The target was a single-stranded DNA-binding protein from Cyanophyceae.

Target sequence: MTQQFMNRIELVGRVGQDPAIHYFESGAMKATLALAVKPPYKSDSPMWWDLELWGNTAQVATDWVRKGSTIGVAGELKFDVWVDKNSGLPRSKPVIRVSELELISSSKRGEETNTSSNSPEPSIANANF

Starting minibinder sequence: SDEERERIKAFVRKQLRRARSYLAQGKKMDSLGILLKIQQYVNDAEDLELFQEFMRIFQEIMQ

The predicted pose of the binder on its target:
């Protein structure tokens, strides 16, 4: 039986700044975000995650996500690794490559299509505590 | 400084041992929490062996 390696992480948190947007010559679109998540251990500070979004997911983030938005993401945890120019030694940074984006406590200001569509964000986002 | 870096290395070694202890207990989330908390110190340690152990533990968590 072949052992399957799985890498999937699901996070809910608050966005720390507006998305940074990058357009490539190929037409590809990338957005990056910083997400503050309550860590799974006792801590006085949030666990910050760097998110990397591509294509349609990046577009949705650009249109709807701002500093302070609450979002859910699912994706793959990776460590970006590079060789530091000053030390010549490897360094790493954890990044989530997002495959799924959920707008939990976010609505486009001034473009809310009234709540008649009644597609509320998940109950976690609506708990307003 | 060399002295500050040795303090960072000692701290990182201790935390990596704790991360392995949690992993041996099947507490993957506690182990991962340590790795994420110390990741910047692993970078600052500038020690290839510590970097490699950090990455090995991460790979074992994700199995």
């Amino acid at each position: 039986m072949t052992q399957q390696f799985m890498n999937r992480i699901e996070l809910v948190g608050r966005v720390g700044q507006d998305p940074a947007i990058h357009y490539f010559e190929s037409g590809a679109m990338k957005a990056t975000l910083a997400l503050a998540v309550k860590p799974p251990y006792k801590s006085d500070s949030p666990m910050w995650w760097d998110l990397e979004l591509w294509g349609n997911t990046a577009q949705v983030a650009t249109d709807w996500v701002r500093k302070g938005s609450t979002i859910g993401v699912a994706g793959e945890l990776k460590f970006d690794v590079w060789v530091d120019k000053n030390s010549g030694l490897p360094r790493s940074k954890p990044v989530i490559r997002v495959s799924e984006l959920e707008l939990i406590s976010s609505s486009k200001r001034g473009e809310e299509t009234n709540t008649s569509s009644n597609s509320p964000e998940p109950s976690i986002a609506n708990a307003n505590f | 400084s060399d002295e500050e870096r040795e303090r960072i290395k000692a701290f990182v070694r201790k935390q990596l041992r704790r991360a392995r202890s949690y992993l041996a207990q099947g507490k993957k989330m506690d182990s991962l929490g340590i790795l994420l908390k110390i990741q910047q110190y692993v970078n600052d340690a500038e020690d290839l062996e510590l970097f490699q152990e950090f990455m090995r533990i991460f790979q074992e968590i994700m199995q």

All structures and outcomes reported here were predicted by a structural model and, though plausible, have not been verified by experiment.

## Candidate 1: Phe54 to Asp

The first substitution was Phe54 to Asp, in helix 3 of the binder, where the phenyl ring lay against Phe79 on a target strand. The modelled interface deteriorated sharply, and the starting design remained the baseline. The variant could not be placed reliably on the target. A short, charged carboxylate was probably a poor replacement for a ring beside an aromatic surface.

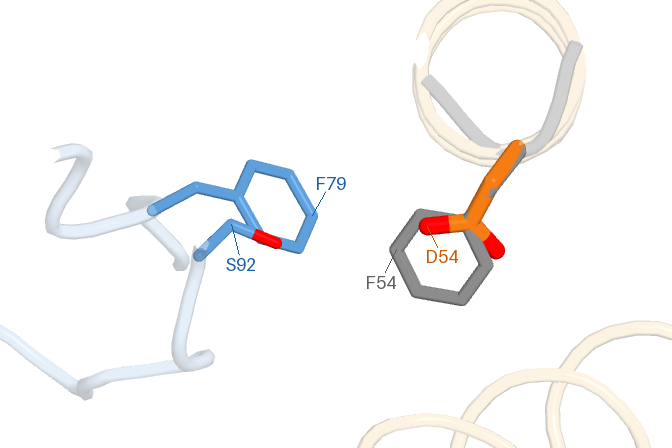
Phe54 to Asp beside target Phe79 and Ser92, with the old side chain in gray, the new one in orange and target residues in blue. Dashes in these pictures mark polar contacts in a single prediction; the discussion ignores those that don't recur across predictions.

## Candidate 2: Asp44 to Phe

Asp44, in binder helix 2, formed a salt bridge with target Arg91 and was changed to Phe. The modelled interface was about as good as before, so the baseline was kept. Phe44 only grazed Arg91, and binder Asn43 lost its backbone hydrogen bond to that arginine. Binder Glu46 gained a salt bridge to Arg91, which may have offset part of the loss.

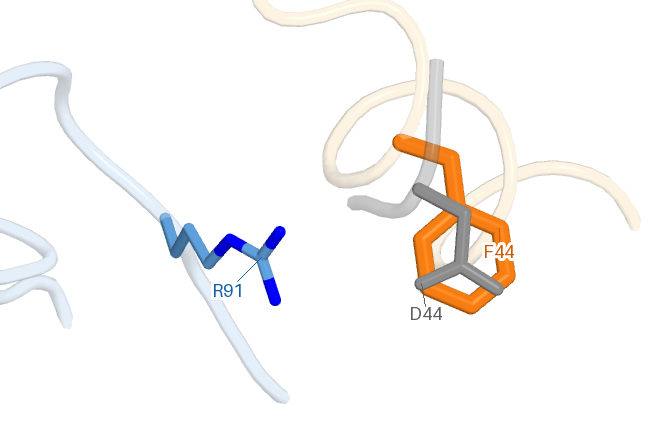
Asp44 to Phe, shown with target Arg91.

## Candidate 3: Phe51 to Met

Binder Phe51, in helix 3, nestled among Val81, Pro90, Arg91 and Ser92 of the target. Its replacement by Met caused a large deterioration in the modelled interface and was not retained. No dependable binding arrangement emerged. Methionine is hydrophobic, but its flexible chain presumably could not reproduce the broad, flat face of the ring.

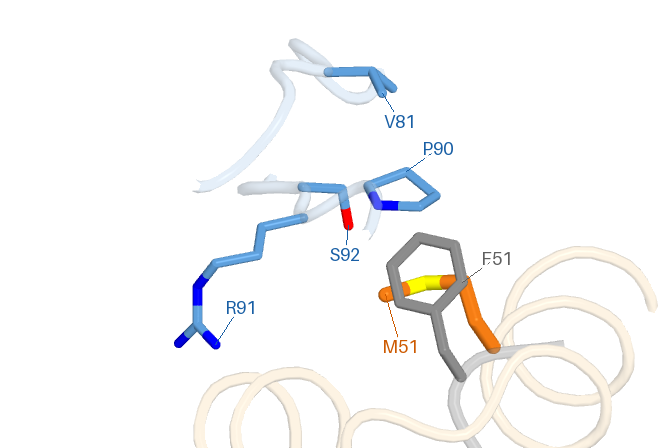
Phe51 to Met among target Val81, Pro90, Arg91 and Ser92.

## Candidate 4: Glu46 to Asp

Glu46, in the binder loop between helices 2 and 3, touched target Ser87 and lay near the like charge of target Asp84. It was shortened to Asp. The modelled interface deteriorated severely, and the baseline stood. The position of the variant on the target was uncertain, and the modest contacts of Glu46 did not explain so large an effect.

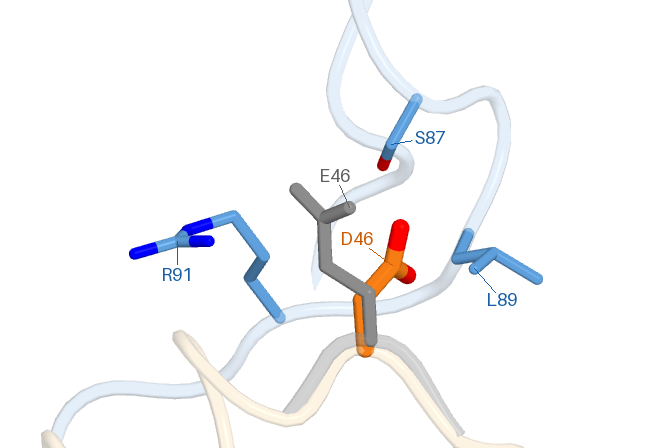
Glu46 to Asp, overlaid on the earlier design's pose, with target Ser87, Leu89 and Arg91.

## Candidate 5: Glu46 to Met

Glu46 to Met removed the negative charge near target Asp84 while keeping a long side chain at the position that touched Ser87. Again the modelled interface deteriorated greatly, and the substitution was discarded. The model found no trustworthy placement. Since neither charge alone nor length alone sufficed, the loop may have needed both, although the contacts did not show why.

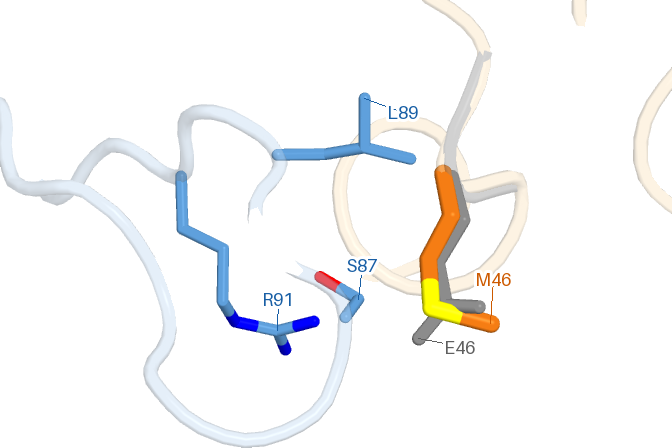
Glu46 to Met, overlaid on the earlier design's pose, with target Ser87, Leu89 and Arg91.

## Candidate 6: Phe51 to Tyr

Phe51 to Tyr added a hydroxyl to the binder ring that sat against target Val81 and the stretch from Pro90 to Ser92. A steep deterioration of the modelled interface followed, leaving the baseline in place. This variant also lacked a well-defined position on the target. Aromatic character was evidently not enough, perhaps because the site offered the hydroxyl neither room nor a hydrogen-bonding partner.

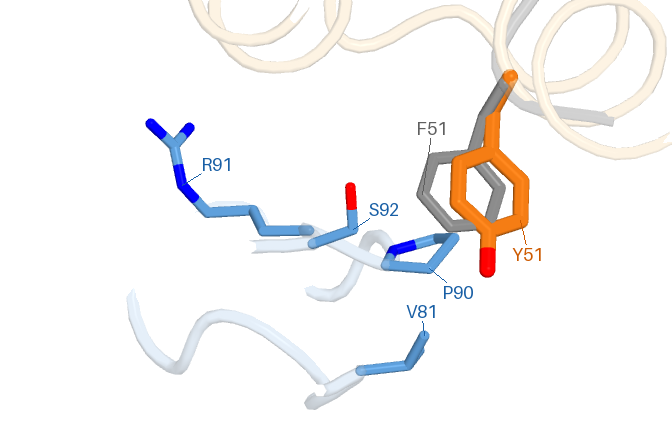
Phe51 to Tyr, overlaid on the earlier design's pose, with target Val81, Pro90, Arg91 and Ser92.

## Candidate 7: Leu36 to Ala

In binder helix 2, Leu36 contacted target Met47, Trp49 and Pro94, and this candidate trimmed it to Ala. The modelled interface deteriorated markedly, and the candidate was dropped. The complex could no longer be predicted with confidence. A lone methyl group probably fell short of this nonpolar patch, giving up the burial that leucine had provided.

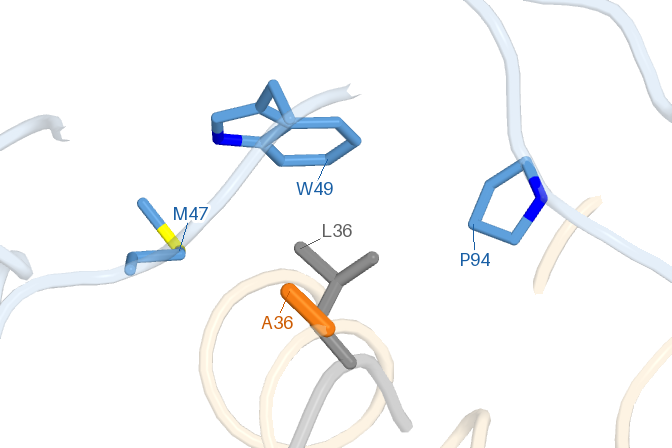
Leu36 to Ala facing target Met47, Trp49 and Pro94.

## Candidate 8: Phe51 to Val

Phe51 to Val put a small, branched side chain in place of the ring that met target Val81, Pro90, Arg91 and Ser92. The baseline was retained, as the modelled interface deteriorated drastically. No reliable placement was obtained. Valine likely left much of the site empty, and its branching close to the backbone is also less suited to a helix.

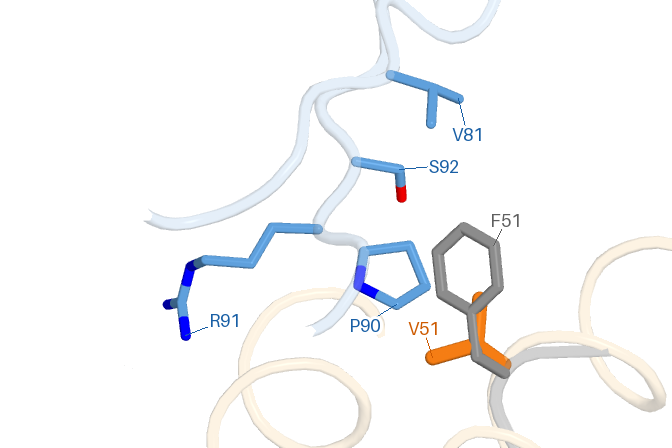
Phe51 to Val, overlaid on the earlier design's pose, with target Val81, Pro90, Arg91 and Ser92.

## Candidate 9: Asp44 to Gln

Asp44 to Gln exchanged the binder's salt-bridge partner for target Arg91 for a neutral amide. The modelled interface neither improved nor deteriorated appreciably, and the baseline did not change. Gln44 made no persistent contact with the target. Elsewhere on the binder, Glu46 again paired with Arg91 and Lys28 came against target Phe5. The original salt bridge appeared to be dispensable.

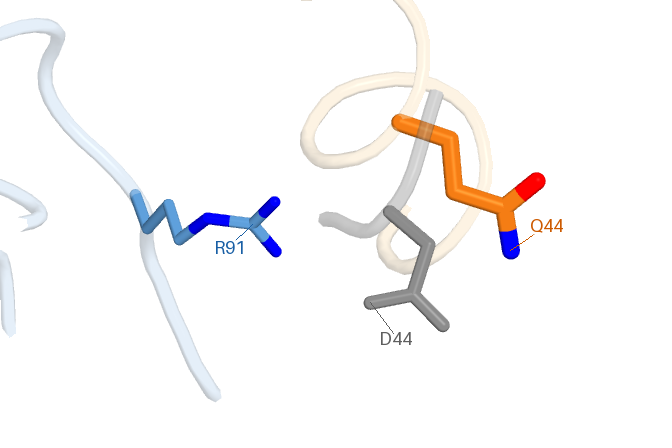
Asp44 to Gln, shown with target Arg91.

## Candidate 10: Phe58 to Met

Phe58, in binder helix 3, spanned target Leu77 and Phe79 and was replaced by Met. The modelled interface deteriorated, so the substitution was not kept. Met58 still reached Phe79 but no longer met Leu77. The narrower side chain apparently covered less of this hydrophobic strand surface than the ring had.

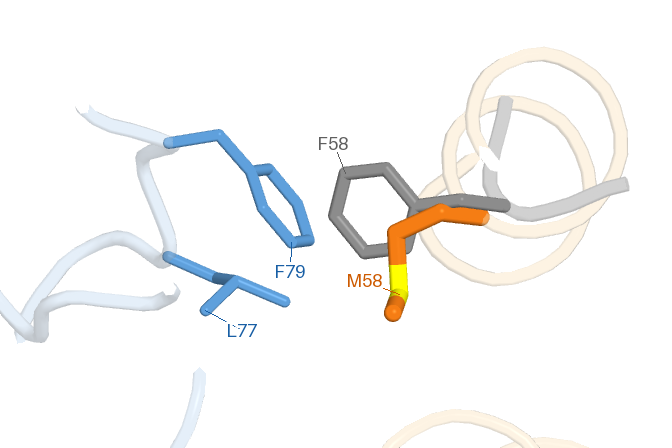
Phe58 to Met against target Leu77 and Phe79.

## Candidate 11: Leu48 to Thr

Leu48 to Thr altered a residue early in binder helix 3 that rested on target Pro90. The result was a deterioration of the modelled interface, and the baseline stayed. Thr48 only brushed target Leu89 and Pro90. Being shorter and partly polar, threonine was probably a weaker partner for the nonpolar proline ring.

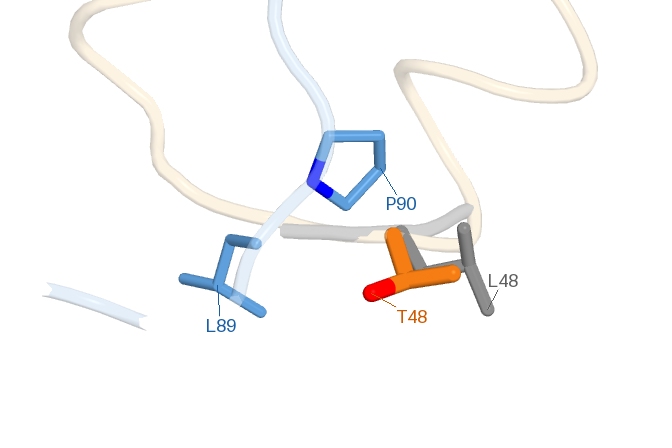
Leu48 to Thr near target Leu89 and Pro90.

## Candidate 12: Asp44 to Gly

Asp44 to Gly deleted the binder side chain that paired with target Arg91. This left the modelled interface essentially unchanged, and the baseline was kept. Gly44 had no stable contact with the target, and no replacement salt bridge appeared. With Phe, Gln and Gly all tolerated, the charge at position 44 seemed to contribute little, as is common for salt bridges exposed to water.

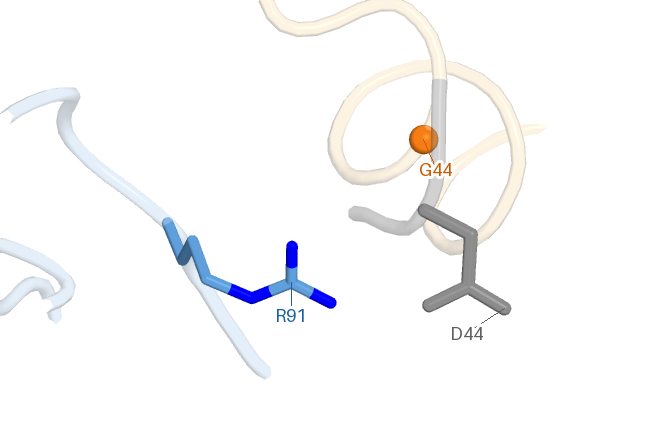
Asp44 to Gly, shown with target Arg91.

## Candidate 13: Phe54 to His

Binder Phe54, which lay against target Phe79, was changed to His. The modelled interface held roughly steady, and the candidate did not displace the baseline. His54 preserved the contact with Phe79. Set beside the Asp result, this suggested that a flat ring served the position even when it was smaller and more polar.

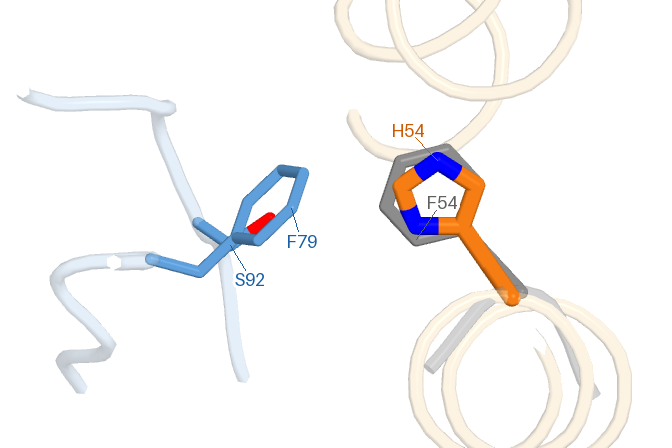
Phe54 to His beside target Phe79 and Ser92.

## Candidate 14: Asn43 to Ser

Asn43, in binder helix 2, lay against target Arg91, made a backbone hydrogen bond with it, and also hydrogen-bonded to the backbone of Ser92. With Asn43 to Ser, the modelled interface deteriorated sharply, and the baseline stood. The variant had no convincing position on the target. An asparagine amide can both donate and accept hydrogen bonds along a strand edge, and the shorter serine probably could not reach the same partners.

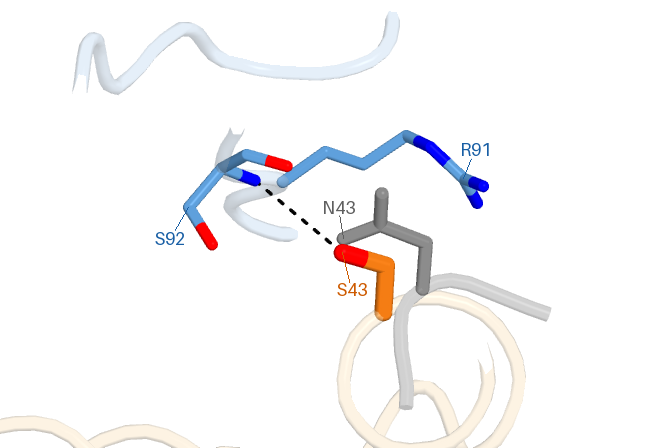
Asn43 to Ser next to target Arg91 and Ser92.

## Candidate 15: Phe51 to Leu

Phe51 to Leu placed a bulky, helix-compatible aliphatic residue where the binder ring met target Val81, Pro90, Arg91 and Ser92. The modelled interface suffered a large deterioration, and Phe was retained. Once more, the model could not settle on a complex. The results for Met, Tyr, Val and Leu together implied that this site selected for the particular shape of phenylalanine, beyond simple hydrophobicity.

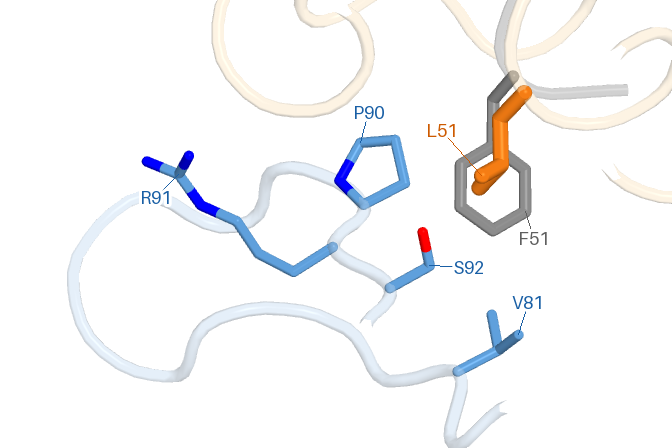
Phe51 to Leu among target Val81, Pro90, Arg91 and Ser92.

## Candidate 16: Met62 to Asn

Met62, near the C-terminal end of binder helix 3, touched target Leu77 and was changed to Asn. The modelled interface improved, and this candidate became the new baseline. Asn62 gave up the Leu77 contact and formed a hydrogen bond with Asn7, in a loop near the target's N-terminus. At the rim of the hydrophobic patch, a short amide with a specific partner probably suited the surroundings better than a flexible nonpolar chain.

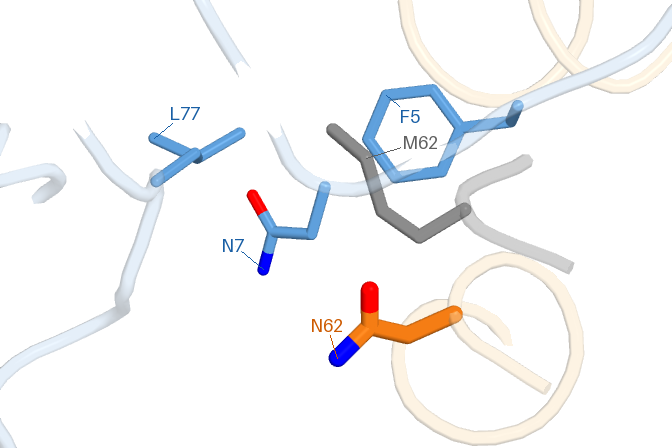
Met62 to Asn with target Phe5, Asn7 and Leu77.

## Candidate 17: Phe58 to Tyr

On the baseline carrying Asn62, Phe58 to Tyr added a hydroxyl to the binder ring that covered target Leu77 and Phe79. The modelled interface deteriorated, and the substitution was set aside. Tyr58 stayed against Phe79, but its nonpolar contact with Leu77 gave way to a hydrogen bond with that residue's backbone. Binder Met55 lost contact with Phe79, while Leu36 picked up target Pro94. As with Met58, the loss of packing against Leu77 may have been responsible, and the hydrogen bond evidently did not compensate.

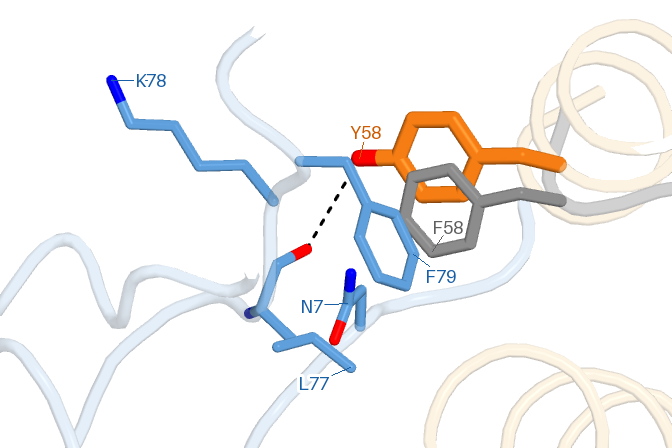
Phe58 to Tyr with target Asn7, Leu77, Lys78 and Phe79.

## Candidate 18: Gln39 to Trp

In the same baseline, Gln39 of binder helix 2 touched target Phe79 and Pro94 and hydrogen-bonded to the backbone of Ser92. Gln39 to Trp improved the modelled interface and was carried forward alongside Asn62. Trp39 lacked that hydrogen bond but lay across Phe79, Ser92, Lys93 and Pro94. The broad indole ring likely buried enough of the surface between the aromatic and proline rings to outweigh the lost polar interaction.

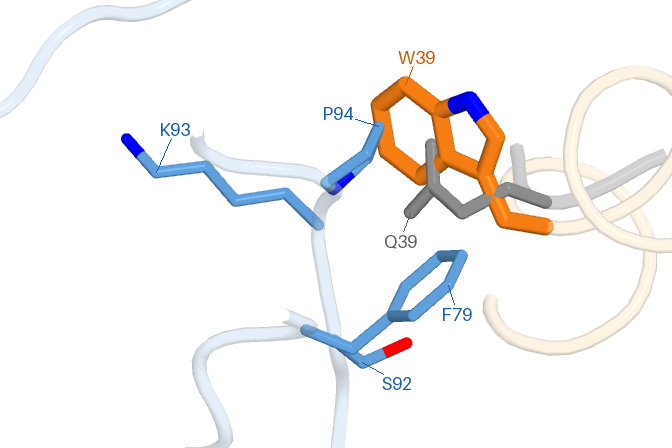
Gln39 to Trp against target Phe79, Ser92, Lys93 and Pro94.

## Final design and target preferences

The best design overall was candidate 18, which combined Met62 to Asn with Gln39 to Trp. Its modelled interface was confidently predicted and greatly improved over that of the starting design.

Final sequence: SDEERERIKAFVRKQLRRARSYLAQGKKMDSLGILLKIWQYVNDAEDLELFQEFMRIFQEINQ

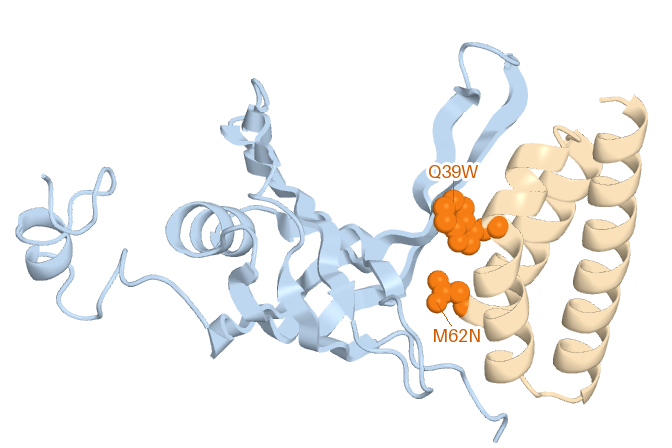
The whole final complex, with the target in pale blue, the binder in pale orange and the side chains that differ from the start as orange spheres.

In the final model, binder helices 2 and 3 covered a largely nonpolar strand surface that included target Trp49, Leu77, Phe79, Val81, Pro90 and Pro94. Binder Met29, Leu32 and Ile61 also met target Phe5, and Met55 touched Phe79 and Val81, but these binder positions were not varied.

The predictions favored large, well-fitting hydrophobic side chains on the binder across this surface: Phe specifically at position 51, Phe at 58 to span target Leu77 and Phe79, Trp at 39, and Leu at 36 and 48. Position 54 accepted either Phe or His against Phe79. Among polar residues, they favored Asn43 along the backbone of target Arg91 and Ser92, Asn62 facing target Asn7, and Glu46 in the loop, although the basis of that last preference was unclear. Position 44 tolerated every residue tried, despite its salt bridge.

The predictions disfavored shortening the side chains at positions 36, 43 and 48, placing Asp against target Phe79, and exchanging Phe51 or Phe58 for either an aliphatic residue or Tyr.